Antibody Fv variants against a DUF5071 protein from Anoxybacillus

We begin with an antibody Fv whose heavy-chain loops and first light-chain loop rest on a mostly helical surface of its target, a DUF5071 domain-containing protein from Anoxybacillus. However reasonable they look, all the structures and binding effects here are computed, not measured.

Target: MELSEVKRLMKNLSWNMPQEVQLSAIRELTTIDDEYTPLLIQDTEKHCWENAVKVLNKIGYPRNRLAIPCLIELMQDMNWPGVPTAIEILKSIDKSVIVPHIEASLIKAAEDDDRMWIGGIQRLIDILQISESDFHDKEVYKLLKLSDW

Starting design: VH: EVQLVESGGGLVQPGGSLRLSCAASGFTLSYYDMNWVRQAPGKGLEWVGEIELKVFGSTTHYAESVKGRFTISRDDSKNSLYLQMNSLKTEDTAVYYCARLGPYVSPNKEKPQKKQPWGQGTTVTVSS VL: DIVMTQTPLSLSVTPGQPASISCKSSQSHPEALHIRLLNWVLQKPGQSPQRLIYEGSNRDSGVPDRFSGSGSGTDFTLKISRVEAEDVGVYYCMQGVEFPTFGQGTKLEIK

In silico complex, binder last:
Amino acid sequence: MELSEVKRLMKNLSWNMPQEVQLSAIRELTTIDDEYTPLLIQDTEKHCWENAVKVLNKIGYPRNRLAIPCLIELMQDMNWPGVPTAIEILKSIDKSVIVPHIEASLIKAAEDDDRMWIGGIQRLIDILQISESDFHDKEVYKLLKLSDW
Amino acid sequence: EVQLVESGGGLVQPGGSLRLSCAASGFTLSYYDMNWVRQAPGKGLEWVGEIELKVFGSTTHYAESVKGRFTISRDDSKNSLYLQMNSLKTEDTAVYYCARLGPYVSPNKEKPQKKQPWGQGTTVTVSS
Amino acid sequence: DIVMTQTPLSLSVTPGQPASISCKSSQSHPEALHIRLLNWVLQKPGQSPQRLIYEGSNRDSGVPDRFSGSGSGTDFTLKISRVEAEDVGVYYCMQGVEFPTFGQGTKLEIK
Repeated sequence: MELSEVKRLMKNLSWNMPQEVQLSAIRELTTIDDEYTPLLIQDTEKHCWENAVKVLNKIGYPRNRLAIPCLIELMQDMNWPGVPTAIEILKSIDKSVIVPHIEASLIKAAEDDDRMWIGGIQRLIDILQISESDFHDKEVYKLLKLSDW
Repeated sequence: EVQLVESGGGLVQPGGSLRLSCAASGFTLSYYDMNWVRQAPGKGLEWVGEIELKVFGSTTHYAESVKGRFTISRDDSKNSLYLQMNSLKTEDTAVYYCARLGPYVSPNKEKPQKKQPWGQGTTVTVSS
Repeated sequence: DIVMTQTPLSLSVTPGQPASISCKSSQSHPEALHIRLLNWVLQKPGQSPQRLIYEGSNRDSGVPDRFSGSGSGTDFTLKISRVEAEDVGVYYCMQGVEFPTFGQGTKLEIK
């Protein structure tokens, strides 16, 4: 599927579209190349994200591996559309794959002074039952102290 | 202030070796993918290789032209990046830069990206 | 391998006039993020390279608004609406899929 067709279908993920249009877009987008999976979140707006994350869930791991950072970025606000399903996706993936991405996101959140994102990441690791001993870099784990939670 | 400073360049004969250093200040070097890029006299920029951030295992990758001859390493205690160059050829003559080049793509398009620093470069001349 | 082809390779511009630089990527396999991973880099005479544009169209901090990037698919453009003396140097497009790949560079000079 060409990039232009992918972008056209992504507009149909909007919750403002008729339900049949949304469902058709979800079904068709499950066939995209793995390299396009981050665009479902990165190149759309909040009104598309619930359906975008549903597409990522239907695609499944390992095909959705490139979108793992985008799913963690949704933790910037735990009330954002798609967050419950994003957590379900992350729970279904082995910790050894997820933890480096959590660490990388935590570094970015700390550099940006994004305390809500750090707090969202703290909530995520609690849900996933990730502990300090699971972190590859214990200094990165200490960055969790910067949250507003 | 975020800075990268290369050193260790010089004149060497074909088949020789050199070790370049890149000292980082103002940021933790192991938190980022780090790259070596070179520029031959009067030519464009050419990627040489990378070392991935520590949390992804510090894996290294190289351009085909240098694979097997060049080795990238990092010393976290010195916040420094290294390029070991062996079996040097005249084609390796260039200014060598260390740089932070990794893309950052976010769904929040209003969030500004951090600067991607380059060093000032160090010159390697491979000549008989 | 992805090949980035720039045109023109050299550009001589009267101050105050516009300039435009084209960058095309090869189509060796699907590269969905080309625009999102496309950067424009400037190397001024005697200086190290520095990023001007990221994600195809976003200006880095401190870059004047006379610089603009655009493009889609495999075709990308950097425009300077009014060239100034300080804009001289070599402009590179750079894509970041898998590993960084640079265009050949476009040397911008003042007439």

Antibody residues carry H: or L: for the heavy or light chain and are numbered sequentially; unprefixed residues are the target's. CDR-H1 lies against I107, E111 and V140, while CDR-H2 covers the helix from P100 to A104. CDR-H3 stretches from Q42, W49 and E73 to the acidic pair D112 and D114, and CDR-L1 meets Y36, L39 and Q42. Each step modifies the best design so far and is judged against it.

Step 1. We start with H:F56Y and L:R36Y. The phenylalanine rests on P100, H101 and A104, and the arginine touches Q42 and hydrogen-bonds to its backbone. The predicted effect is strongly negative. No reliable pose emerges, so we cannot tell whether the added hydroxyl or the lost arginine is responsible.

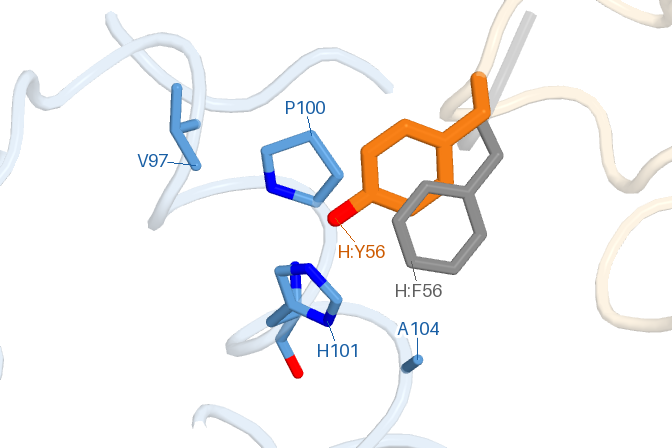
H:F56Y is overlaid on the earlier pose beside V97, P100, H101 and A104, with the old side chain gray, the new one orange and target residues blue. Dashes in these pictures mark polar contacts in a single prediction; the text counts only contacts that most of the models share.

Step 2. Next come H:K109H and L:L33A. The lysine only grazes Q42 and D43, as the leucine does E35. Here too the predicted effect is sharply negative. The antibody's placement becomes uncertain, which such faint contacts do not explain.

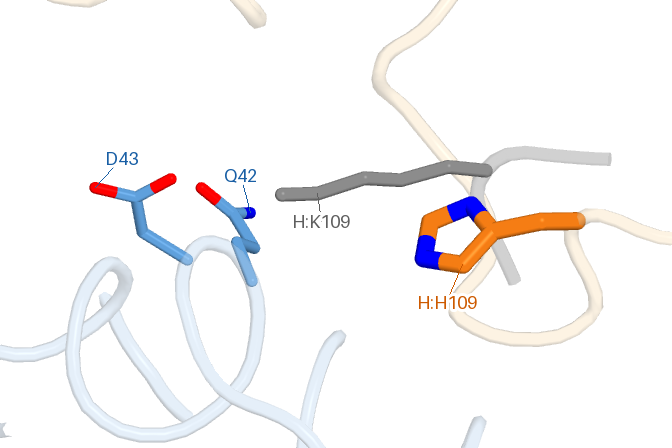
H:K109H is shown beside Q42 and D43.

Step 3. Now take H:P107I with L:L37Y. The proline sits against W49 and E73, while the leucine has no lasting contact with the target. This pair has a large positive predicted effect, and we carry both substitutions forward. The isoleucine nestles among I41, Q42, W49, C70, E73 and L74, and its backbone hydrogen-bonds to E73, as does neighboring H:S106. L:Y37 adds a hydrogen bond to Q42. Isoleucine probably fills this largely hydrophobic pocket better, and it has the backbone NH that proline lacks, though the tyrosine may share the credit.

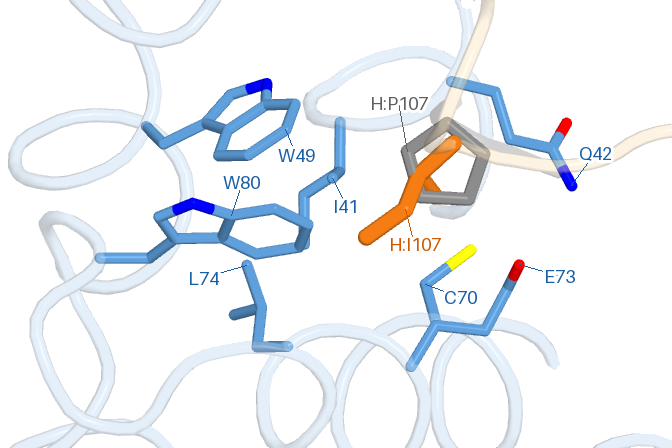
H:P107I appears among I41, Q42, W49, C70, E73, L74 and W80.

Step 4. H:V55R and L:P30M replace a valine touching E103 and a proline touching Y36. The predicted effect is negative by a wide margin. Yet the arginine forms a salt bridge with E103 and reaches P100 and A104, the methionine meets E35, and H:Y31 gains a hydrogen bond to D137. Meanwhile H:F56 loses its packing against A104, and H:K111 against D112. Perhaps the new contacts cannot repay the disturbance.

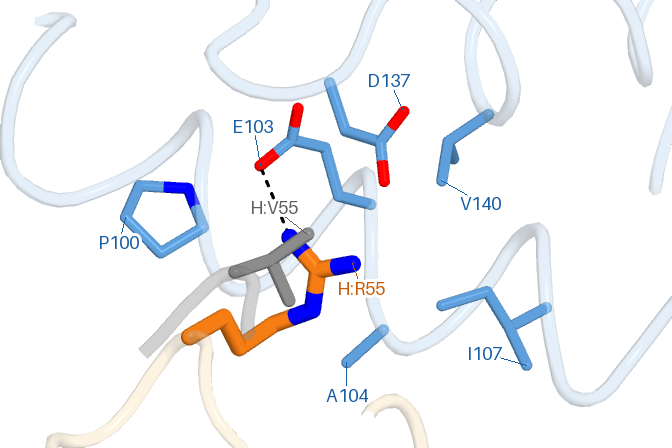
H:V55R is drawn with P100, E103, A104, I107, D137 and V140.

Step 5. Consider H:Y31K with H:F56I. The tyrosine lies on I107 and V140, and the phenylalanine on P100, H101 and A104. We get a strongly negative predicted effect, with no trustworthy pose. Either patch may prefer a broad aromatic ring.

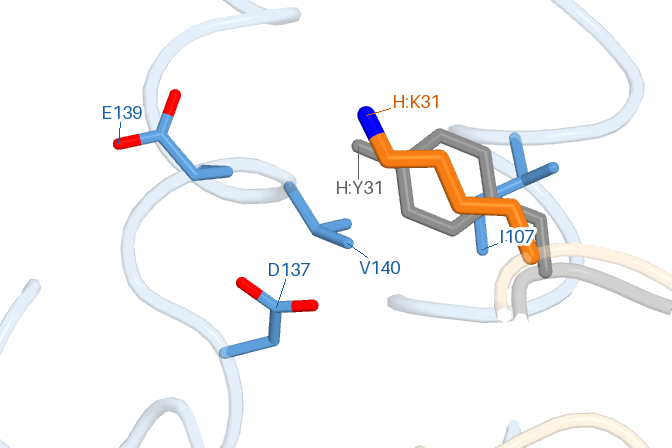
H:Y31K is shown near I107, D137, E139 and V140.

Step 6. Here we have H:K54L and H:I107V. The lysine brushes D137, and the isoleucine occupies the pocket around W49. The predicted effect is negative. The new leucine scarcely reaches H136, while valine keeps the backbone hydrogen bond to E73 but loses Q42 and L74. Being one carbon shorter, it likely underfills the pocket, although its effect is not isolated.

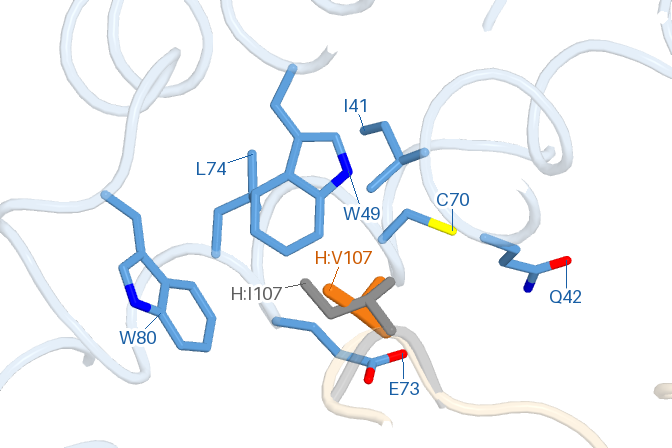
H:I107V is surrounded by I41, Q42, W49, C70, E73, L74 and W80.

Step 7. What about H:Y31R with L:R36Y? The original tyrosine contacts I107 and V140, and the original arginine bonds to the Q42 backbone. Their combined predicted effect is negative. H:R31 keeps I107 and trades V140 for L143, while L:Y36 touches and hydrogen-bonds to D43. These contacts may be poor replacements for the ring packing and the backbone bond.

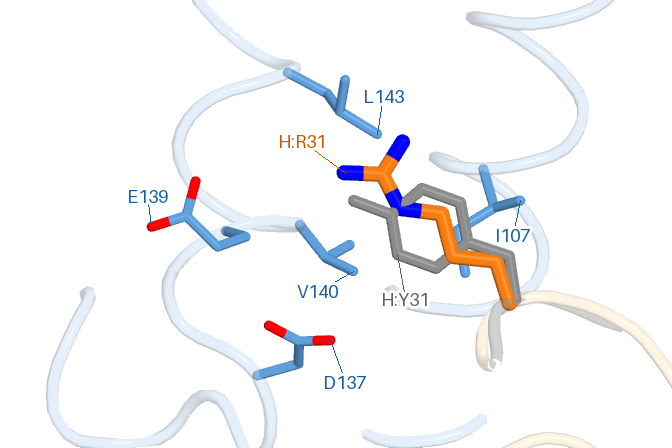
H:Y31R appears with I107, D137, E139, V140 and L143.

Step 8. H:F56N changes the ring over P100, H101 and A104, and H:K111L changes the lysine that forms salt bridges with D112 and D114. A large negative predicted effect follows, and no dependable pose remains. Plausibly both are mismatches: a small polar group on a mostly nonpolar patch, and a hydrocarbon beside two carboxylates.

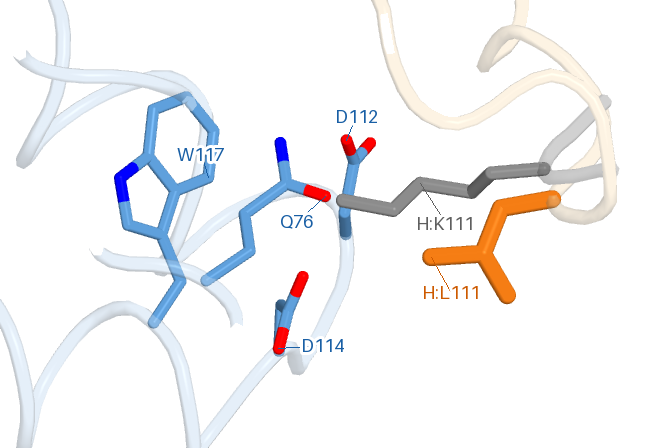
H:K111L is drawn beside Q76, D112, D114 and W117.

Step 9. We turn to H:I107K and L:R36H, replacing the isoleucine in the W49 pocket and the arginine bonded to the Q42 backbone. The predicted effect is heavily negative, and the complex cannot be placed with confidence. Burying a charge among hydrophobic residues could be costly even with E73 nearby, and histidine may be too short to reach Q42.

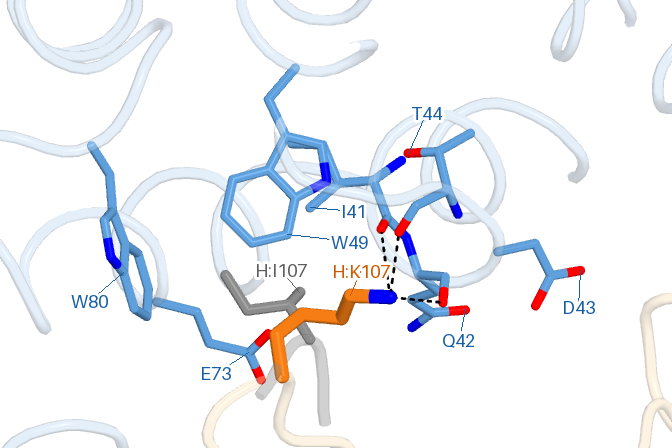
H:I107K is shown with I41, Q42, D43, T44, W49, E73 and W80.

Step 10. H:V105T and H:I107T put threonines where valine leans on Q42 and isoleucine fills the pocket. Together they give a strongly negative predicted effect. H:T105 only skims Q42 and E73. H:T107 adds a side-chain hydrogen bond to E73 but gives up Q42, C70 and L74, and H:S106 loses its own bond to E73. Nonpolar bulk seems to be worth more here than another hydroxyl.

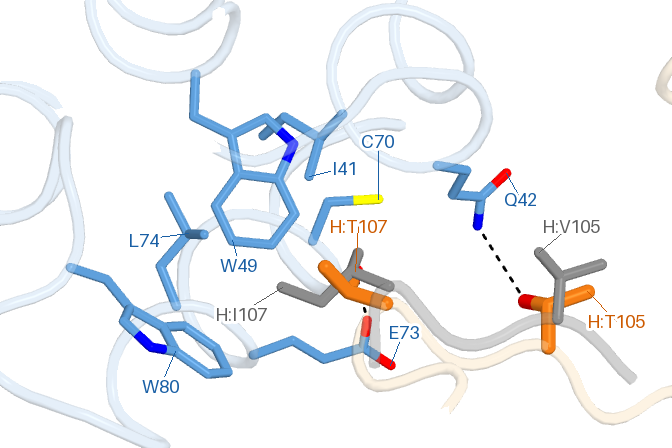
H:I107T and H:V105T appear with I41, Q42, W49, C70, E73, L74 and W80.

Step 11. With H:Y104F and L:E31L, we change two residues that make no persistent target contact in the best design so far. The predicted effect is positive, so both stay. L:L31 now lies against E35 and L39, and elsewhere H:L53 meets A104, while H:F104 still has no steady partner. Leucine may help by adding packing and removing a negative charge near E35, though we cannot separate the two substitutions.

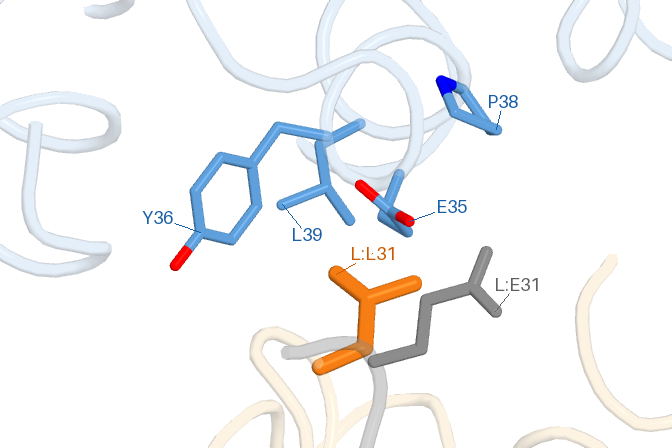
L:E31L is shown beside E35, Y36, P38 and L39.

Step 12. Now we pair H:F56S with L:H34F. The phenylalanine covers P100, H101 and A104; the histidine touches L39 and D43 and hydrogen-bonds to the latter. The predicted effect comes out negative. Serine makes no stable contact, and L:F34 keeps the packing without the hydrogen bond. Either loss could account for the result.

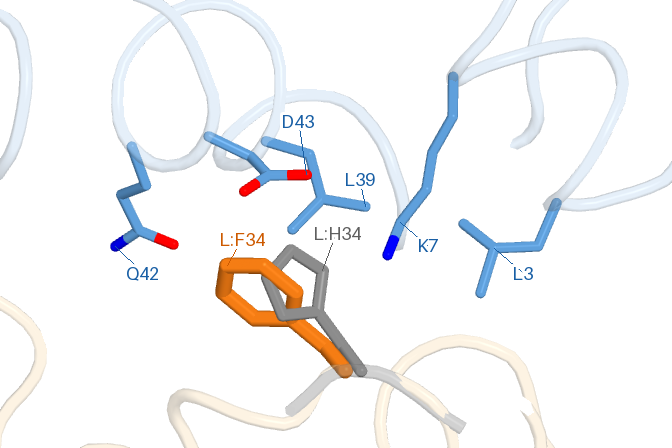
L:H34F is drawn with L3, K7, L39, Q42 and D43.

Step 13. H:Y32F and H:S106A each remove a hydroxyl. The tyrosine rests on I107 and E111 and hydrogen-bonds to E111, while the serine bonds to E73. The predicted effect is roughly neutral, and we keep neither. Both hydrogen bonds vanish, as does the packing of H:K111 against D112, but the ring holds its contacts. Those bonds apparently add little, perhaps because water can replace them.

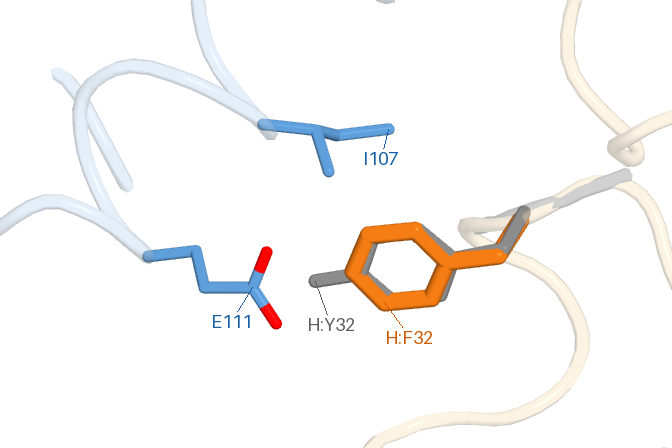
H:Y32F appears next to I107 and E111.

Step 14. Take H:Y31W with H:L53M. The tyrosine sits on I107 and V140, and the leucine on A104. We see a positive predicted effect and retain both. Tryptophan keeps the old contacts, extends to E139 and L143, and hydrogen-bonds to D137, while methionine stays on A104. The larger ring with its NH donor is a likely explanation, though methionine may contribute.

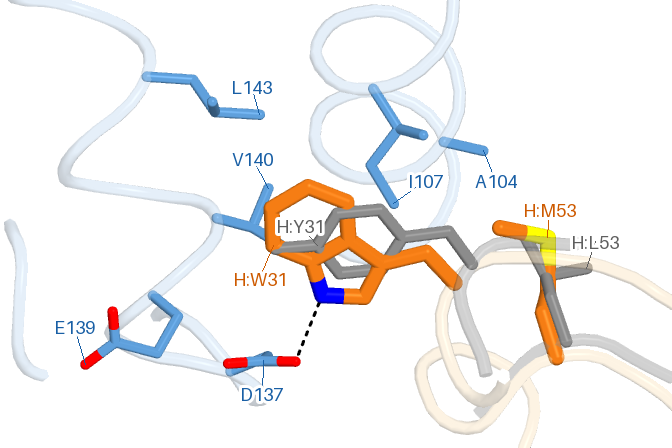
H:Y31W and H:L53M are shown with A104, I107, D137, E139, V140 and L143.

The best design overall combines H:Y31W, H:L53M, H:Y104F, H:P107I, L:E31L and L:L37Y. Relative to the start, the predicted effect is strongly positive, and the interface is modelled with confidence.

Final design: VH: EVQLVESGGGLVQPGGSLRLSCAASGFTLSWYDMNWVRQAPGKGLEWVGEIEMKVFGSTTHYAESVKGRFTISRDDSKNSLYLQMNSLKTEDTAVYYCARLGPFVSINKEKPQKKQPWGQGTTVTVSS VL: DIVMTQTPLSLSVTPGQPASISCKSSQSHPLALHIRYLNWVLQKPGQSPQRLIYEGSNRDSGVPDRFSGSGSGTDFTLKISRVEAEDVGVYYCMQGVEFPTFGQGTKLEIK

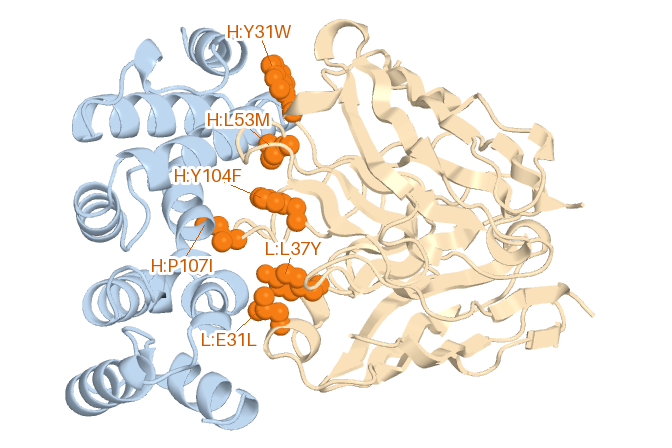
The whole final complex has the target in pale blue, the antibody in pale orange, and side chains that differ from the start as orange spheres.

So what does this target want? Remembering that substitutions come in pairs throughout, the predictions favor isoleucine at H:107, filling the pocket around W49 while its backbone bonds to E73. They favor aromatic rings on the helical patches: tryptophan at H:31 over I107 and V140, and phenylalanine at H:56 over P100, H101 and A104. Around these, they favor leucine at L:31 against L39, lysine at H:111 beside D112 and D114, and hydrogen-bond donors for Q42, namely L:R36 and L:Y37. The hydroxyls of H:Y32 and H:S106 look dispensable. The predictions argue against shorter, polar or charged residues at H:107, positive charges at H:31, replacing H:F56 or L:R36, and gaining a salt bridge at the expense of neighboring packing.